Minibinder variants against lactoylglutathione lyase

The target is lactoylglutathione lyase from Pseudomonadota.

Target sequence: MLTDLGCTFHHIGIACRDLDAEQAYWEVLGYSLESPEFEDPIQRVRGRFLTGPGPRLELLAPSAEGSPVEGVLKRRTKMYHQAFETREFDRTLAALEDTGARRTAEPAPAIAFGGRRIVFLFLPNGNIIEIVEAA

Starting binder sequence: RTFAERFFSDRDLDFIHRGGVRYVRGLRRAAGIPDGDDEEAFIADFLAWARNFFEQLLDFMGIDDPAVFDYAMREQEARVRR

Folding the sequences together gives this model.
């Protein structure tokens, strides 16, 4: 399904309270900052992308009340979502929902992606995925 | 309309129901239980799945109103017993 919709891996999302402390330890493991920190008032997060010996990481901290990252941190979950990029955003969303996945909000622009739309989906198996609209 | 009814449309509840049935049947097959075997046990397994699914979904979304959870569960039970 995802391959046929042109979905390609983008990042693993990591929840944290302190972006500096989180980044510092990933740097010990061989990761490096990919780009400057972003803050997104729609998604209510501050974040940093890291690249290194494994998959790209997106470090995410709450930036405002109601951030979805708060619930993740309350459950002590760190690696909490996998993200895919696709040129077939609407078709991918519809196909996932047909399997029982539930969007957690309506698609919205994301500063991390230059205003391209994102959506998070909660899956029947308890995992969270993110779909990012490709340029 | 209540907040719960606005939050979960009939379309949302139908998609979740179909996906949930498929997922729970998959779990039962992996455990060696054929499709169509022991309908009451299937209903119980489905409702256990639905409870966990909606608890986690609403917690992630920051929605702690028990009326939203109760509505979602009533609607899933009605569907699985049809």
């Amino acid at each position: 399904m995802l391959t046929d919709l042109g979905c390609t891996f983008h990042h693993i999302g990591i929840a944290c309270r302190d972006l500096d402390a989180e980044q510092a330890y990933w740097e010990v493991l061989g990761y490096s900052l990919e780009s400057p920190e972003f803050e997104d008032p729609i998604q209510r997060v501050r974040g940093r992308f890291l690249t290194g010996p494994g998959p790209r990481l997106e470090l995410l901290a709450p930036s405002a009340e109601g951030s979805p990252v708060e619930g993740v941190l309350k459950r002590r979950t760190k690696m909490y979502h996998q993200a895919f990029e696709t040129r077939e955003f609407d078709r991918t969303l519809a196909a996932l929902e047909d399997t029982g996945a539930r969007r957690t909000a309506e698609p919205a622009p994301a500063i991390a992606f230059g205003g391209r739309r994102i959506v998070f989906l909660f899956l029947p198996n308890g995992n969270i995925i993110e779909i990012v609209e490709a340029a | 309309r209540t907040f719960a009814e606005r939050f979960f449309s009939d379309r949302d509840l139908d998609f979740i129901h179909r996906g949930g049935v498929r997922y729970v049947r998959g779990l039962r097959r992996a455990a060696g239980i054929p499709d169509g075997d022991d309908e009451e046990a299937f209903i119980a397994d489905f409702l256990a799945w639905a409870r966990n699914f909606f608890e986690q979904l609403l917690d992630f979304m920051g929605i702690d109103d028990p009326a939203v959870f109760d509505y979602a569960m009533r609607e899933q039970e009605a569907r699985v017993r049809r």

All structures and outcomes described here are computed predictions, untested by experiment.

1. The first round makes the substitution I16E in the binder's second helix, where I16 rests against target R102. Predicted binding is reduced, and the starting design remains the running best. The variant cannot be placed reliably on the target. Although glutamate might seem a natural partner for arginine, this position probably needs a nonpolar surface against the arginine's hydrocarbon stem.

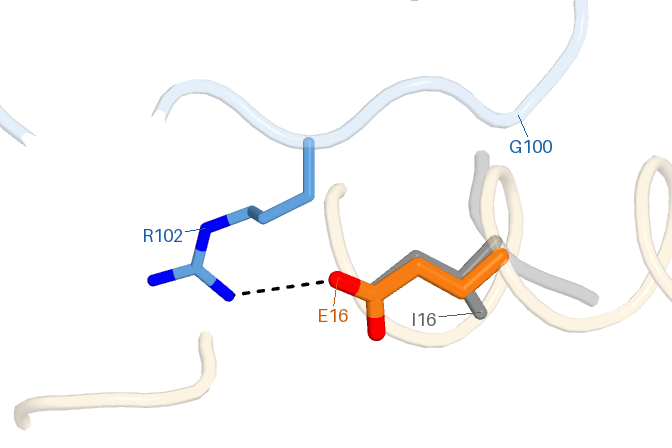
Binder substitution I16E beside target G100 and R102, with the old side chain in gray, the new one in orange and target residues in blue. These views use one predicted model apiece and draw its polar contacts as dashes; the discussion ignores those that don't recur across predictions.

2. G19N+G32D replaces two binder glycines: G19, in the second helix, grazes target T99 and G100, while G32, in a loop, makes no lasting contact. The pair is predicted to diminish binding greatly. No dependable bound arrangement emerges. Crowding at position 19 is plausible, but this round alone cannot separate the two substitutions.

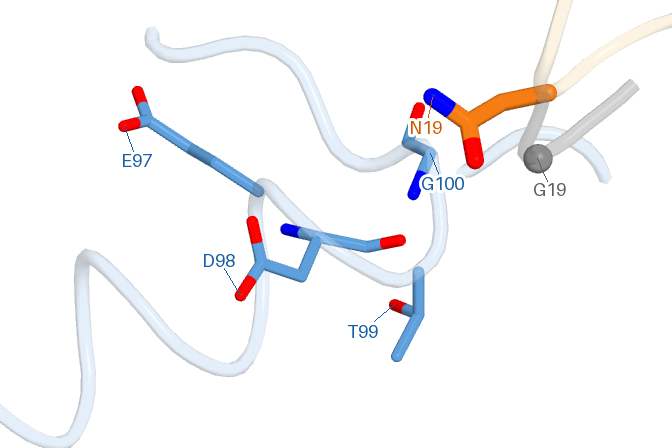
Binder G19N with target E97, D98, T99 and G100.

3. F3L+Q56N changes the binder's F3, a first-helix residue without a stable target contact, and Q56, which lies against target F122 from the third helix. Predicted binding is essentially unchanged, and neither substitution is kept. L3 remains uninvolved, N56 still meets F122, and binder F60 picks up target F120. The shorter amide apparently serves about as well.

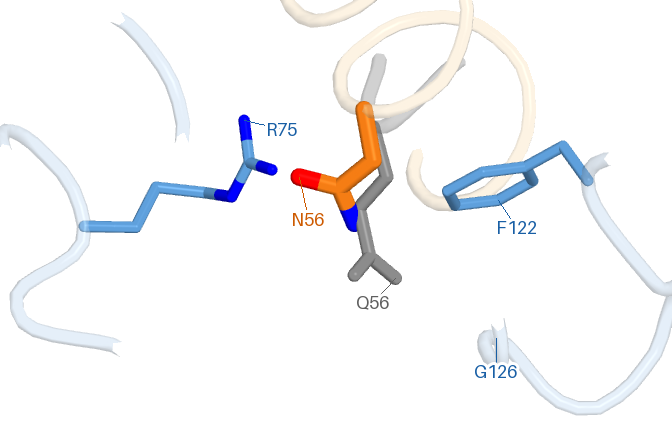
Binder Q56N near target R75, F122 and G126.

4. G19N now comes alone, at the glycine that skims target T99 and G100. The modelled interface deteriorates sharply, so this substitution is damaging even without G32D. Again the binder has no reliable placement. Glycine probably lets the second helix approach the end of a target helix more closely than asparagine allows.

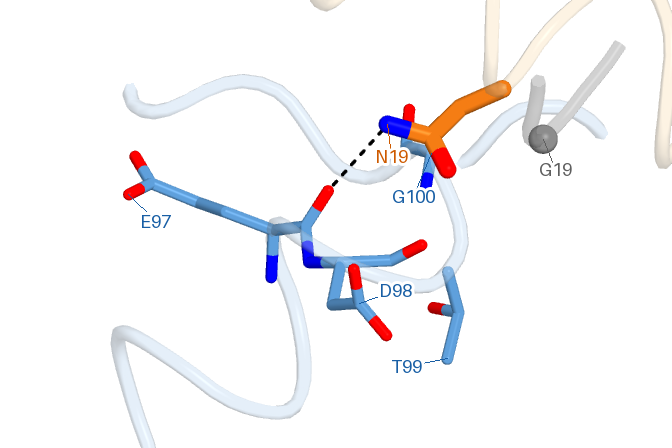
Binder G19N alongside target E97, D98, T99 and G100.

5. D37A+F60L alters a binder loop residue with no persistent contact and the third helix's F60, which touches target P68, V72, Y80, T104 and I128. Predicted binding is greatly improved, and the variant becomes the running best. A37 stays out of the interface, while L60 settles against target T104, F122 and I128. Leucine may fit this largely nonpolar strand surface better than a rigid ring does, although a contribution from D37A cannot be excluded.

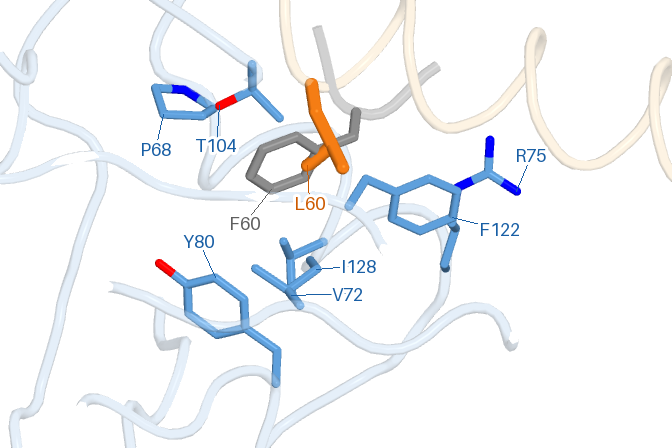
Binder F60L among target P68, V72, R75, Y80, T104, F122 and I128.

6. In the binder's second helix, D12T replaces an aspartate that forms a salt bridge with target R102. The variant is inferior to the running best by the score. T12 still touches R102, but the bridge is gone, as are the contacts that binder F7 and F8 make with that arginine. The negative charge may hold R102 in position for these other partners.

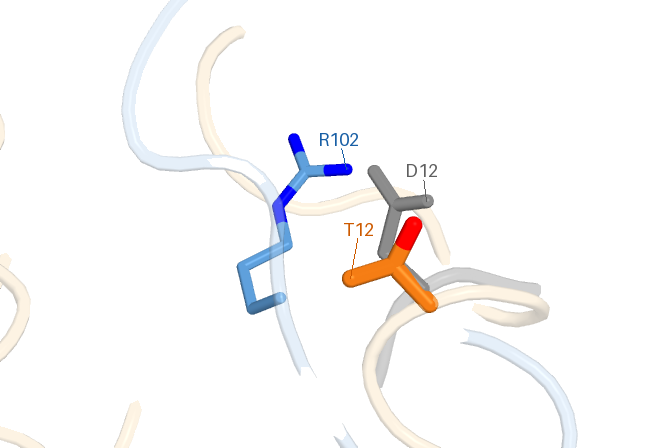
Binder D12T beside target R102.

7. F15N exchanges a ring on the binder's second helix, lying against target E97 and D98, for a small amide. The modelled interface improves, and F15N joins D37A+F60L in the running best. N15 keeps contact with E97 and forms a hydrogen bond to its backbone. A polar side chain probably suits this acidic helix end better than a bulky hydrophobic one.

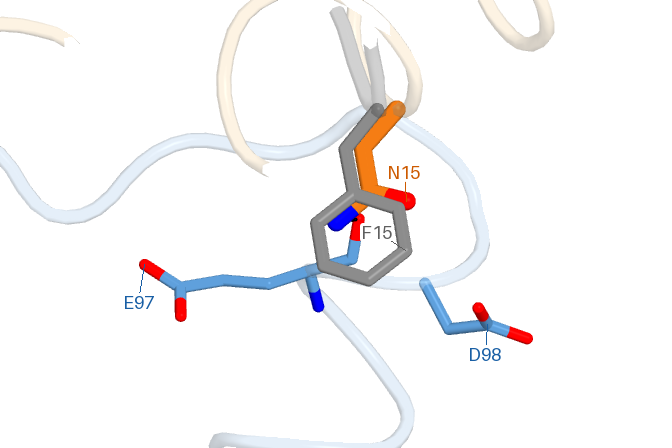
Binder F15N with target E97 and D98.

8. F53P+M61R acts on the binder's third helix, where F53 covers target F122, L123 and P124, and M61 meets target T104. Predicted binding is much reduced. The complex is too uncertain for new contacts to be assigned. Proline could both distort the helix and remove aromatic packing, while arginine brings charge to a packing position, so either or both may be responsible.

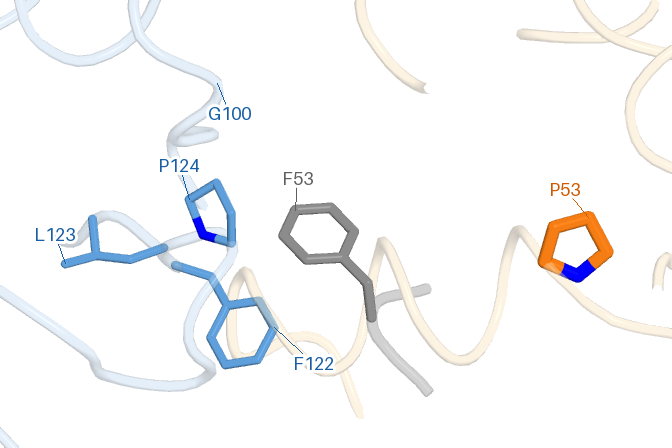
Binder F53P, superimposed on the earlier design's pose, with target G100, F122, L123 and P124.

9. Q56R puts a longer, positive side chain where the binder's glutamine touches target F122. By the score it is about level with the running best, and Q56 stays. R56 contacts target R75, F122 and G126 and hydrogen-bonds to the G126 backbone, while binder D59 gains a salt bridge to target K74. Repulsion between R56 and R75 may cancel these gains.

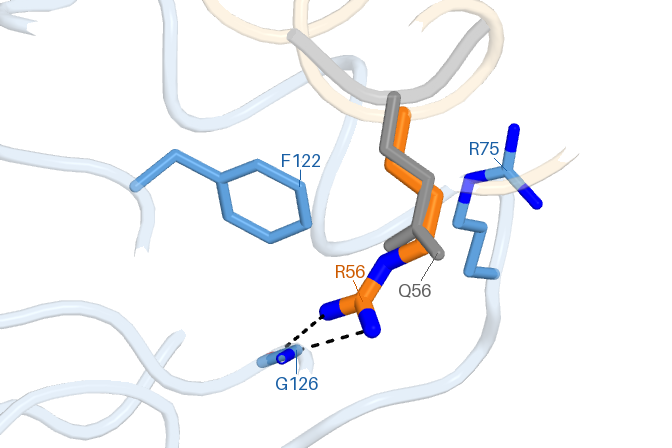
Binder Q56R near target R75, F122 and G126.

10. D12H returns to the binder aspartate that both leans on target R102 and pairs with its charge. This substitution is predicted to diminish binding severely. H12 touches R102 without a salt bridge, binder F8 loses that arginine, and binder N15 loses its hold on target E97. A larger, mostly neutral ring probably fails to replace the charge and also unsettles neighbouring contacts.

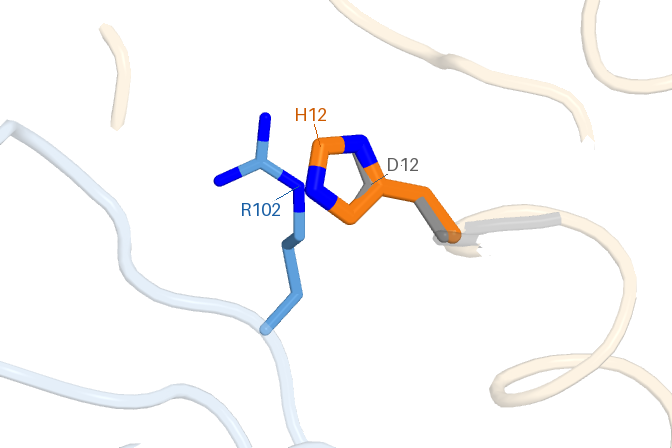
Binder D12H next to target R102.

11. D12L+R18E changes two charged residues of the binder's second helix: D12, paired with target R102, and R18, paired with target D98. The result is far inferior by the score, with no trustworthy binding geometry. Leucine cannot form a salt bridge, and glutamate would be expected to repel D98, but their separate costs are unknown.

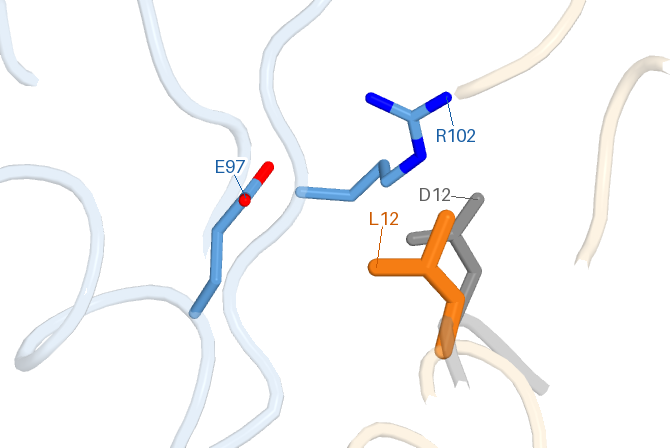
Binder D12L with target E97 and R102.

12. N15K+L60Y replaces the binder asparagine bonded to the backbone of target E97 and the leucine seated on target T104, F122 and I128. The modelled interface deteriorates markedly. K15 touches E97 and trades the backbone bond for a salt bridge with target D98, whose backbone also bonds to binder R22. Y60 meets target P68, T104 and I128 but not F122, and binder D12 loses its packing against target R102. An aromatic ring at position 60 may be the problem, consistent with round 5, though neither round isolates it.

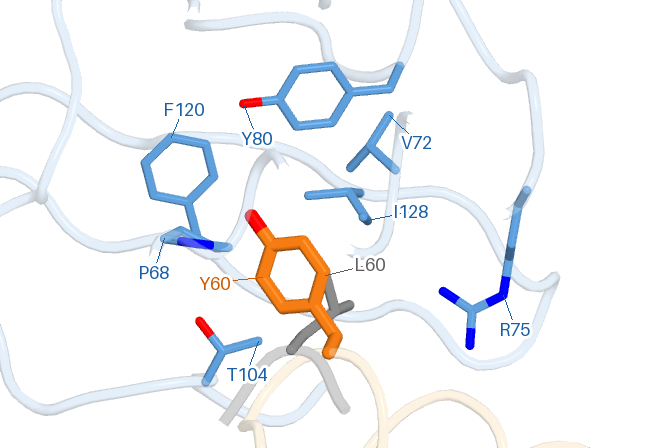
Binder L60Y among target P68, V72, R75, Y80, T104, F120 and I128.

13. L60I moves the branch point of the binder side chain that sits on target T104, F122 and I128. Predicted binding is about the same, so the running best keeps leucine. I60 reaches the same target residues, suggesting that the patch tolerates different aliphatic shapes of this size.

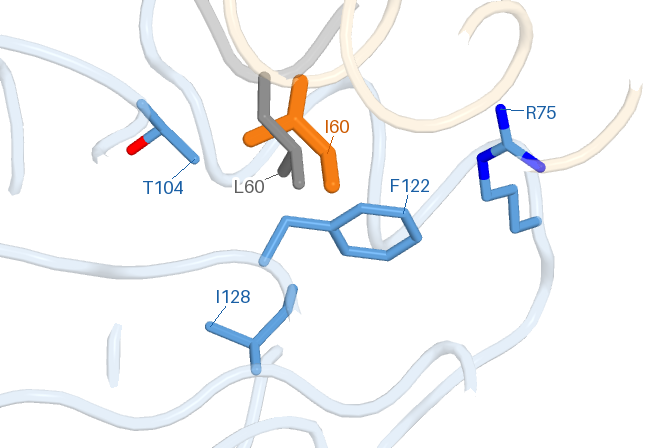
Binder L60I with target R75, T104, F122 and I128.

14. F7V shrinks a residue in the binder's first helix whose backbone hydrogen-bonds to target R102. The substitution is predicted to boost binding and is carried into the running best. V7 makes the same backbone bond, which needs no aromatic ring. The contacts do not explain the gain.

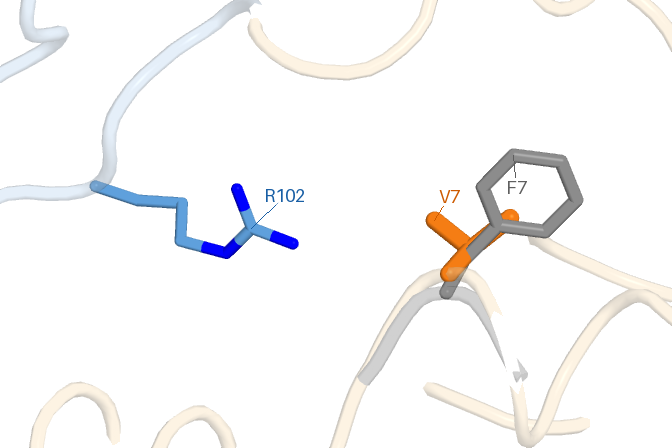
Binder F7V beside target R102.

15. L60M offers a flexible, unbranched side chain in place of the binder leucine on target T104, F122 and I128. The modelled interface holds roughly steady, and L60 is retained. M60 has the same partners. As with isoleucine, moderate size and nonpolar character seem to matter more than exact shape.

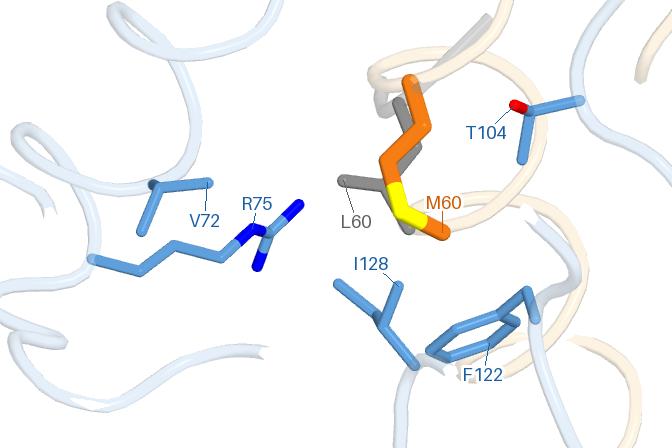
Binder L60M with target V72, R75, T104, F122 and I128.

16. G19Y places an aromatic side chain at the binder glycine, which in the running best lightly brushes target T99, G100 and P124. Predicted binding is strongly reduced. Y19 presses on T99 and G100, and target D98 gains a salt bridge from binder R11 and a contact from binder N15. However, binder I16 loses target R102, and binder Y23 loses target P124. Taken with G19N, this suggests that added bulk pushes the second helix out of its preferred position.

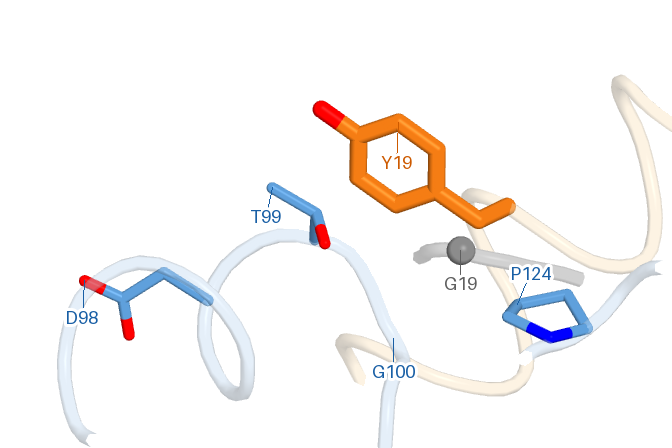
Binder G19Y near target D98, T99, G100 and P124.

17. F8Q substitutes an amide for the binder loop phenylalanine that lies against target R102. The variant is inferior by the score and is set aside. Q8 makes only glancing contact with the arginine. The ring probably provides a broad face for R102, perhaps with cation–π attraction, that glutamine cannot match.

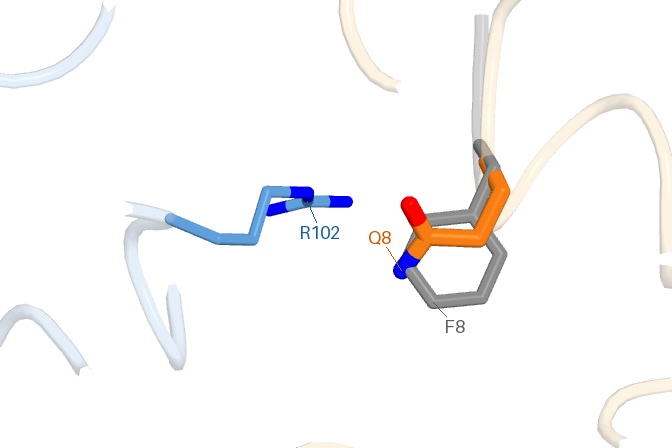
Binder F8Q next to target R102.

The best design overall is the one from round 14. It carries F7V+F15N+D37A+F60L, and its predicted binding is greatly improved over the start, with a confidently modelled interface.

Final binder sequence: RTFAERVFSDRDLDNIHRGGVRYVRGLRRAAGIPDGADEEAFIADFLAWARNFFEQLLDLMGIDDPAVFDYAMREQEARVRR

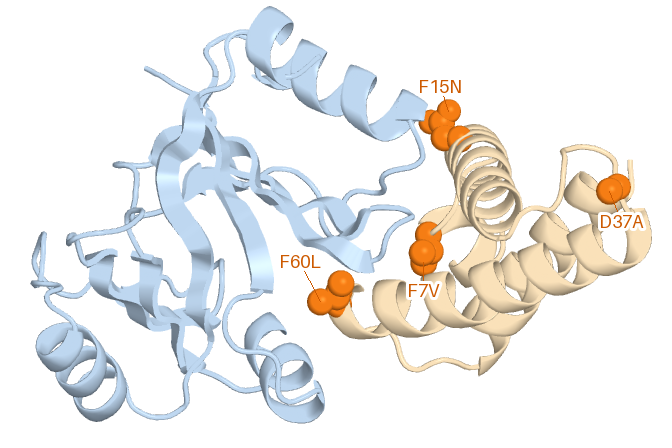
The whole final complex, with the target in pale blue, the binder in pale orange and side chains that differ from the start as orange spheres.

The predictions favor a binder that surrounds target R102. Binder D12 supplies the negative charge, F8, I16 and L57 supply nonpolar packing, and position 7 supplies a backbone hydrogen bond, with valine preferred to phenylalanine. Nearby, glycine is favored at binder position 19, facing target T99 and G100. At position 15, a small polar asparagine is preferred to phenylalanine against target E97. Its backbone hydrogen bond does not persist in the final model, nor does the salt bridge from binder R18 to target D98, so neither is an established requirement.

The other main patch is hydrophobic. Binder Y23, W49 and F53 gather around target P124, with W49 also bonding to its backbone, while binder F53, Q56, L57 and L60 cover target F122. Binder M61 meets target T104, and binder D59 adds a salt bridge to target R75, though most of these positions are never varied alone. At position 60, leucine, isoleucine and methionine fare about equally.

The predictions argue against removing the charge at binder position 12, enlarging G19, or making F8 or I16 polar. Less certainly, because the evidence comes from paired substitutions, they also disfavor an aromatic ring at position 60 and proline at 53 together with arginine at 61. Extra polar contacts bring no predicted gain in these rounds when they come with a nearby like charge or with the loss of existing packing.